# Varying a nanobody against an Mth938-like protein

A phenylalanine in a target loop, surrounded by hydrophobic binder side chains, was the landmark of this site. The target was an Mth938-like domain-containing protein from Archaeoglobales, and the binder was a nanobody (VHH). All structures and binding effects described here came from computation, not experiment.

Target sequence: MRVESYSFGRIKINGKVYTNDVVVSQDRVINSSWWRKEGHNVHLEDIHEILNAKPEVVVFGTGSSGLMKVSKAVIDELKQRGIEVIQQPTSQAVQTFNRLVEEGKKVVLAAHLTC

Starting nanobody: EVQLLESGGGEVQPGGSLRLSCAASGFTFSDAILSWYRQAPGKQREWVSTIFMDGGTLYAESVKGRFTISRDNAKNTLYLQMSSLRAEDTAVYYCAAVTLEYLGYGYGHPYRPQYWGQGTLVTVKP

The two are predicted to dock like this:
Amino acid sequence: MRVESYSFGRIKINGKVYTNDVVVSQDRVINSSWWRKEGHNVHLEDIHEILNAKPEVVVFGTGSSGLMKVSKAVIDELKQRGIEVIQQPTSQAVQTFNRLVEEGKKVVLAAHLTC
Amino acid sequence: EVQLLESGGGEVQPGGSLRLSCAASGFTFSDAILSWYRQAPGKQREWVSTIFMDGGTLYAESVKGRFTISRDNAKNTLYLQMSSLRAEDTAVYYCAAVTLEYLGYGYGHPYRPQYWGQGTLVTVKP
């Protein structure tokens, strides 16, 4: 998988444009419509698919303005499972994801596409 | 208070062209994602095209290469230039908007318009 571009509200992955928040692994788009009860807060109930992928690294794209916050409970749960957590504005997060995929890592990008 | 007012609809021959306009008021136009939708008789409303604040555009596959979305932030106006029109393009066309402020609350989604216009009818003659 490779993120080809990101702009506010849209992301292009392997030739396809997505306009909803996404969860994508090194191998596939896991969720092309990643919804959260609190749109700018990531809680344990929002990350089942991330946990099920059992990645080495999770990269959270926090939006173009960084408004999406990842709860302490989520960070602690991921760390307890030995999963590295990276949080970056989405433009930076997509570059980090592409680099980790090229390094052969098991990585998940969970990207908020707007604010 | 918010208004989206479409105009420019009418009857046209197959292969013809029309330009739709949507005059907007009551919100910060330059801070909105703007879209066109259409609804043919007996069908569900379908997405046609979106233009983002940065000028980026997306099109439904059925209209790519034939329709052009544009915006004039100085005039608070959204446009849809339609060319090579076909009978299946016959529909009521709707202007729609989602503001950056609404998205900032975490409730909004670019595909779920916050505001809708009243629609303008486009008829492509058989």

Numbering ran sequentially along each chain, not by an antibody scheme. The phenylalanine, target F8, met all three of the nanobody's binding loops: I33 in CDR1, M53 in CDR2, and L100 and L103 in CDR3. Each trial was compared with the working design, meaning the best sequence up to that point.

## 1. Y111→S

Binder Y111, in CDR3, rested against target T19 before its mutation to serine. The modelled interface improved, and S111 entered the working design. The serine hydrogen-bonded to target N20, while binder L103 gained contact with target T114. A small hydroxyl side chain probably suited this polar loop better than a bulky ring.

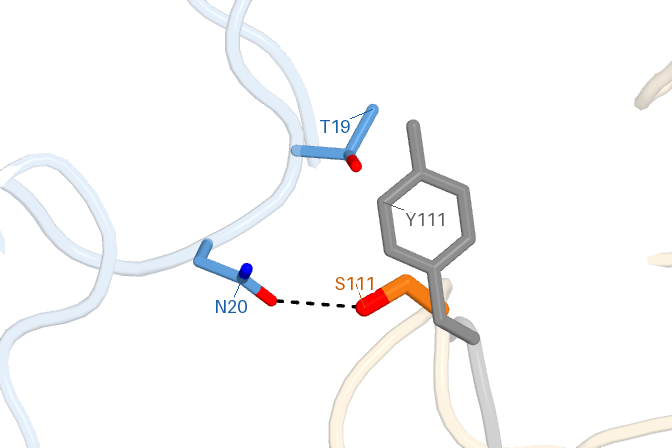
Y111→S with target T19 and N20, showing the old side chain in gray, the new one in orange and target residues in blue. In every panel, a dashed line is a polar contact in that particular model; a bond that most other predictions lack is treated as absent in the text.

## 2. D54→Q

In CDR2, glutamine replaced binder D54, which formed a salt bridge with target R10. The modelled interface deteriorated sharply, so aspartate stayed. The variant could not be placed reliably on the target, leaving its contacts unknown. Losing the negative charge opposite the arginine was the likely cause.

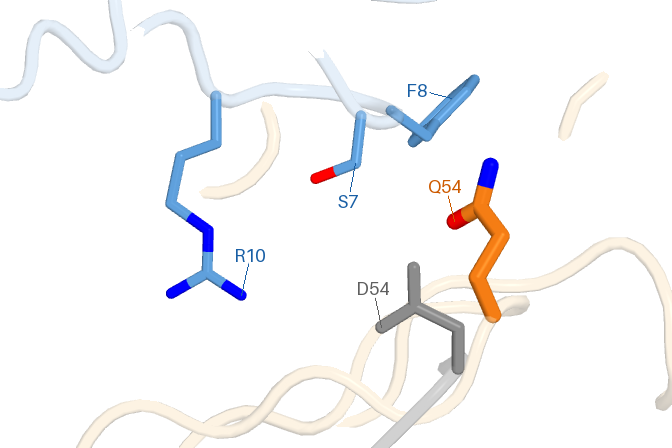
D54→Q with target S7, F8 and R10.

## 3. P110→H

Binder P110, a CDR3 residue lying against target G9 and T114, became histidine. A large deterioration of the modelled interface followed, and the mutation was dropped. Histidine touched target G9 and T19 and hydrogen-bonded to the T19 backbone, but both this position and binder L103 lost their packing against T114. Proline's compact, rigid ring may have helped shape the loop.

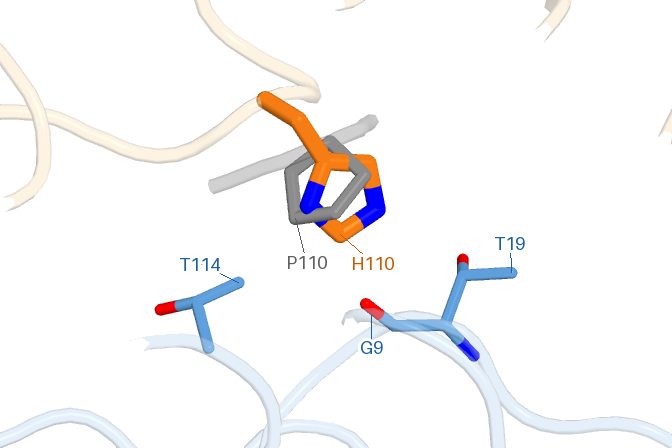
P110→H beside target G9, T19 and T114.

## 4. R112→H

This trial put histidine in place of binder R112, which only grazed target W35 from CDR3. The modelled interface was essentially unchanged, and the working design kept arginine. Histidine made no lasting target contact, suggesting that the arginine's light touch had contributed little.

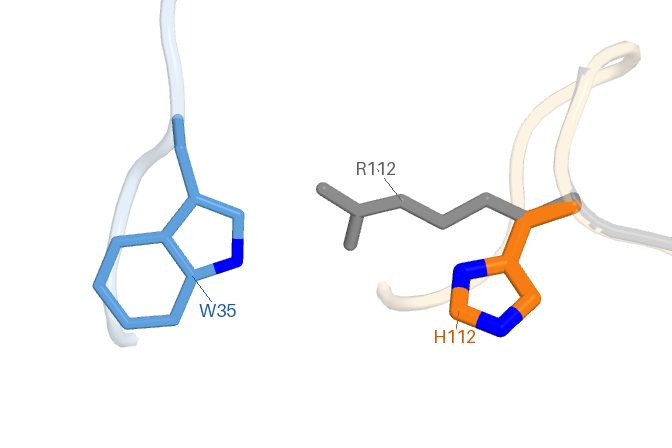
R112→H with target W35.

## 5. F52→W

Binder F52 in CDR2 packed against target G9 and R10. When it was enlarged to tryptophan, the modelled interface deteriorated, so phenylalanine remained. The new ring kept R10 and reached target T19 but left G9. Because glycine allows a close approach to the backbone, the smaller ring plausibly fitted there more snugly.

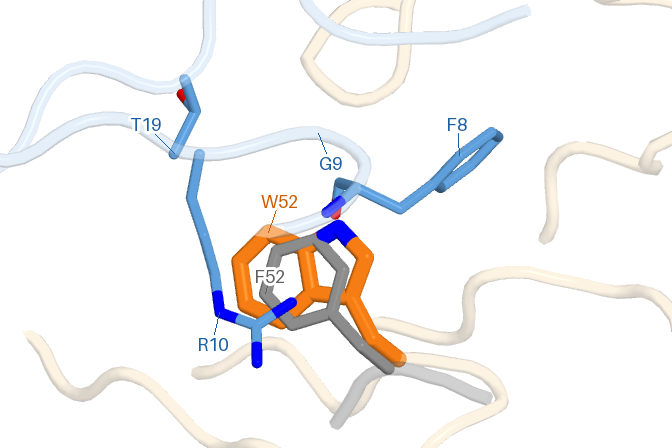
F52→W with target F8, G9, R10 and T19.

## 6. G56→E

Glutamate was introduced at binder G56, a CDR2 residue in marginal contact with target R10. The modelled interface deteriorated, and glycine was retained. The glutamate lay against R10, but no salt bridge appeared despite their opposite charges. It may have crowded the like charge of binder D54, or strained a turn that favored glycine.

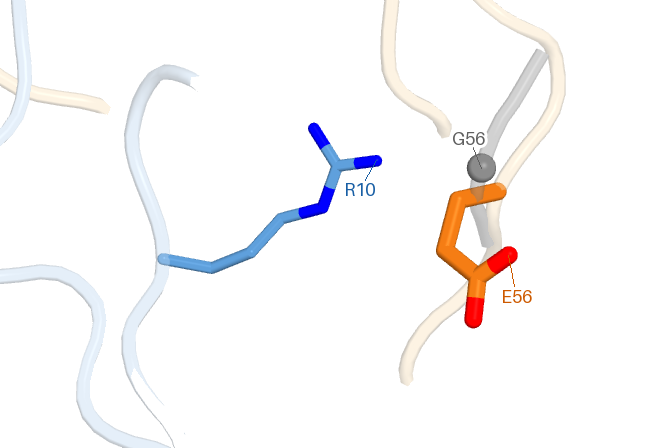
G56→E beside target R10.

## 7. D54→Y

Binder D54, the CDR2 salt-bridge partner of target R10, was mutated to tyrosine. This made the modelled interface deteriorate severely, and the working design stood. No dependable binding arrangement emerged. Like glutamine, tyrosine removed the charge and added bulk, and both changes could have mattered.

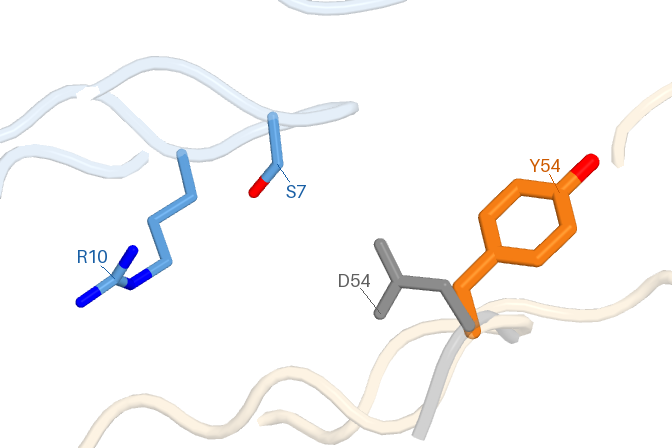
D54→Y with target S7 and R10.

## 8. G104→R

Binder G104 in CDR3 made a hydrogen bond to target H40 through its backbone. With arginine in its place, the modelled interface improved, and R104 was carried forward. The backbone bond survived, and the residue now also packed against C115, at the end of the target chain. The benefit probably came from covering more surface without giving up an existing interaction.

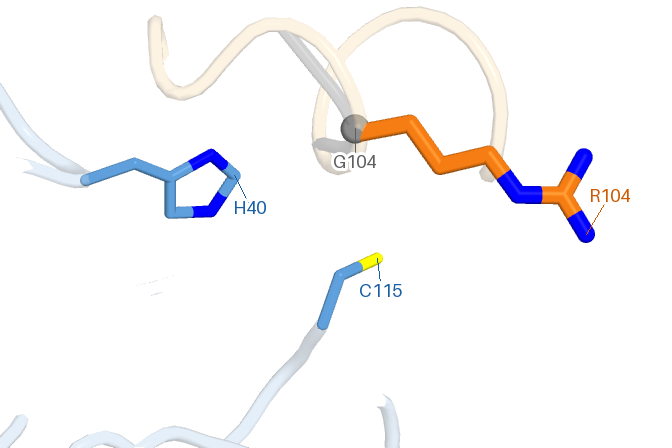
G104→R with target H40 and C115.

## 9. L58→Y

Tyrosine replaced binder L58, which sat in CDR2 against V17 on a target strand. The modelled interface deteriorated, so leucine stayed. Tyrosine kept the V17 contact and both packed against and hydrogen-bonded to target R10. Elsewhere, binder H109 gained packing against target N20, while binder P110 came away from target G9. That loss, or interference around R10, may have outweighed the additions.

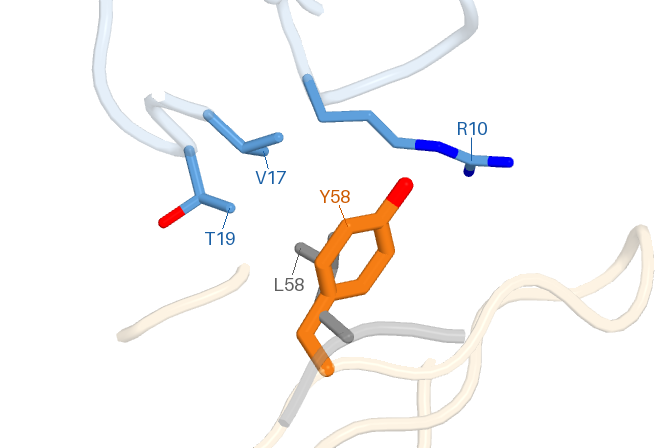
L58→Y with target R10, V17 and T19.

## 10. H109→A

Binder H109 in CDR3, hydrogen-bonded to target N20, was shortened to alanine. The modelled interface improved, and the working design took on A109. Alanine only brushed target T19 and N20, but neighboring binder P110 exchanged its contact with target T114 for one with T19. The contacts alone did not explain the gain, although a smaller residue may have let the loop settle more comfortably.

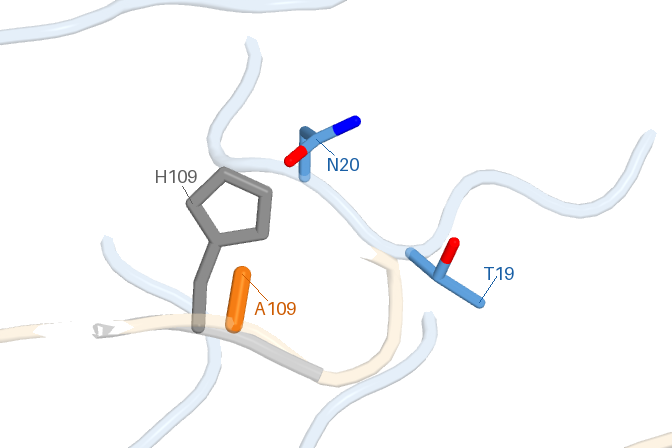
H109→A beside target T19 and N20.

## 11. L103→K

From CDR3, binder L103 contacted both target F8 and T114. On its mutation to lysine, the modelled interface deteriorated greatly, and leucine was kept. The prediction gave no trustworthy placement for this variant. A charged amine is costly to remove from water, so lysine was probably a poor match for the nonpolar cluster around F8.

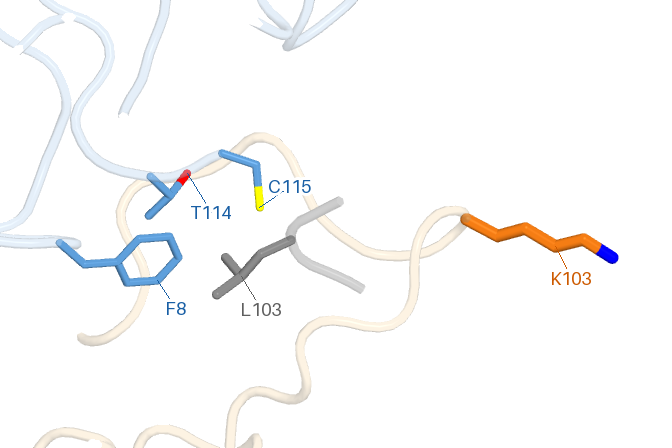
L103→K, with the variant laid onto the earlier design's pose, beside target F8, T114 and C115.

## 12. L103→I

The same binder leucine, in contact with target F8 and T114, was changed to isoleucine. The modelled interface deteriorated steeply, leaving L103 in place. Isoleucine held T114 but lost F8, and binder I33 lost its F8 contact too. Hydrophobicity alone seemed insufficient: isoleucine has the same atoms as leucine but branches closer to the backbone, which likely spoiled the fit.

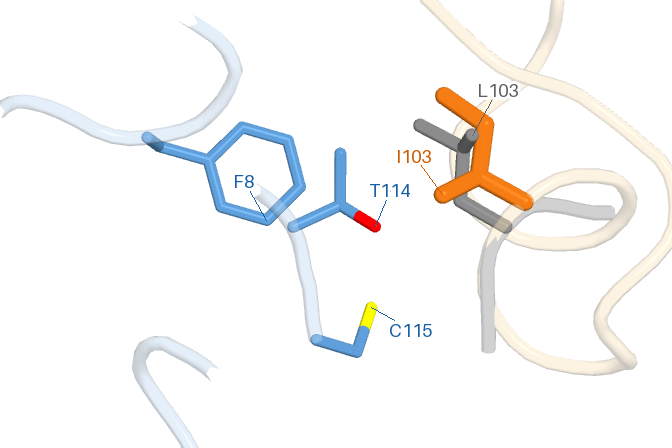
L103→I with target F8, T114 and C115.

## 13. L58→G

Binder L58, the CDR2 contact for target V17, became glycine. The deterioration of the modelled interface was large, and the mutation was set aside. Without a side chain, the position had no persistent contact with the target. Taken with the tyrosine result, this suggested that V17 was best covered by a medium-sized hydrophobic residue.

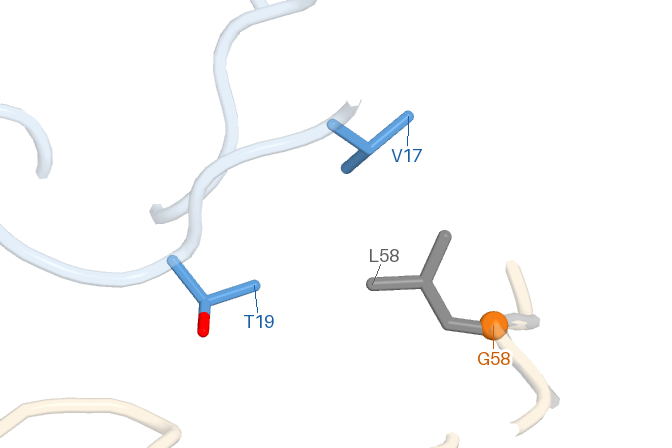
L58→G with target V17 and T19.

## 14. D54→G

Glycine was next tried at binder D54, whose carboxylate paired with target R10. The modelled interface deteriorated, though less than in the glutamine and tyrosine trials, and D54 remained. The salt bridge disappeared, and no stable contact replaced it. All three mutations pointed to the value of the charge, with glycine perhaps avoiding a further penalty for bulk.

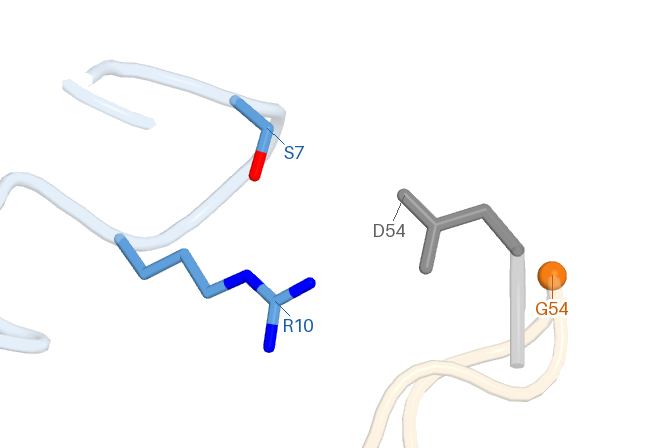
D54→G with target S7 and R10.

## 15. R112→F

Binder R112 in CDR3, by now lightly touching target N20 and W35, was exchanged for phenylalanine. The modelled interface deteriorated, so arginine stayed. Phenylalanine merely skimmed target N20 and S33, and such faint contacts offered no clear explanation. Since histidine had been tolerated, the position may simply have preferred a polar residue.

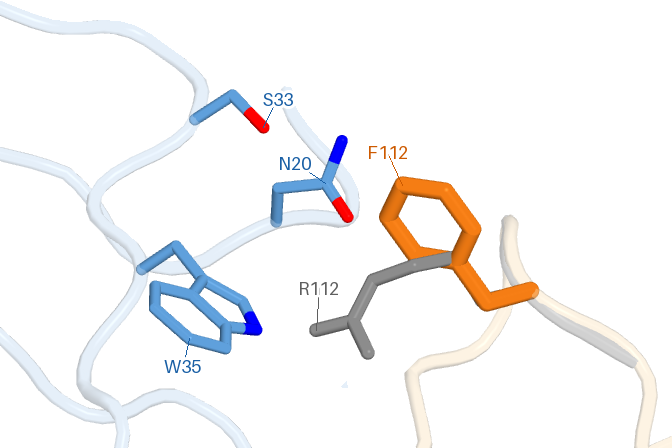
R112→F with target N20, S33 and W35.

## 16. P110→H

With R104 and A109 now in the binder's CDR3, P110 lay against target G9 and T19, and histidine was tested in this new setting. The modelled interface deteriorated sharply, and proline was retained. Histidine kept T19 but lost G9. A similar outcome in two backgrounds supported the idea that proline's shape or rigidity mattered.

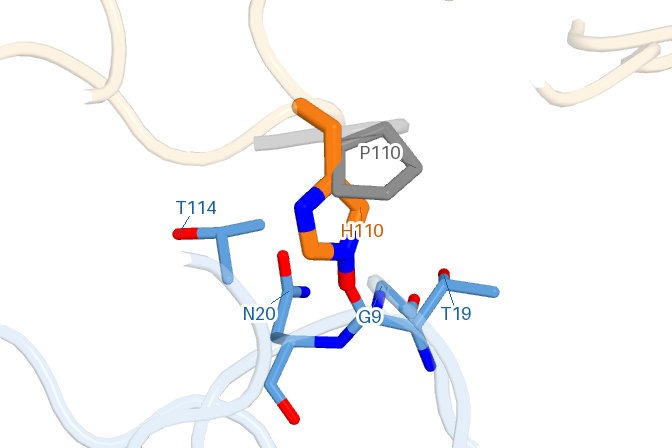
P110→H with target G9, T19, N20 and T114.

## The final design and what the target favored

The best design overall combined Y111→S, G104→R and H109→A, all in CDR3. Its modelled interface was greatly improved over the start and was predicted with confidence.

Final nanobody: EVQLLESGGGEVQPGGSLRLSCAASGFTFSDAILSWYRQAPGKQREWVSTIFMDGGTLYAESVKGRFTISRDNAKNTLYLQMSSLRAEDTAVYYCAAVTLEYLRYGYGAPSRPQYWGQGTLVTVKP

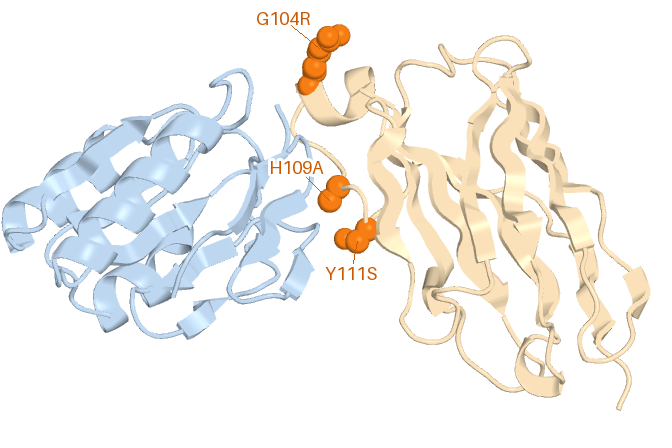
The whole final complex, with the target in pale blue, the binder in pale orange and side chains that differ from the start as orange spheres.

The predictions favored a hydrophobic cluster around target F8, supplied by binder I33, M53, L100 and L103. Only L103 was varied, and leucine, which also reached target T114, was strongly preferred. In CDR2, they favored aspartate at 54 to pair with target R10, phenylalanine at 52 over target G9 and R10, and leucine at 58 against target V17.

In CDR3, the preferred arrangement had arginine at 104, packing against target C115 while its backbone bonded to target H40. Proline at 110 covered target G9 and T19, flanked by small residues: alanine at 109 and serine at 111, the latter hydrogen-bonded to target N20.

The predictions argued against removing the binder's charge at 54, placing lysine or isoleucine at 103, enlarging 52 or 110, and either enlarging or removing the side chain at 58. Glutamate at 56 and phenylalanine at 112 were also disfavored. A new hydrogen bond was no guarantee of better predicted binding, particularly when established packing was lost with it.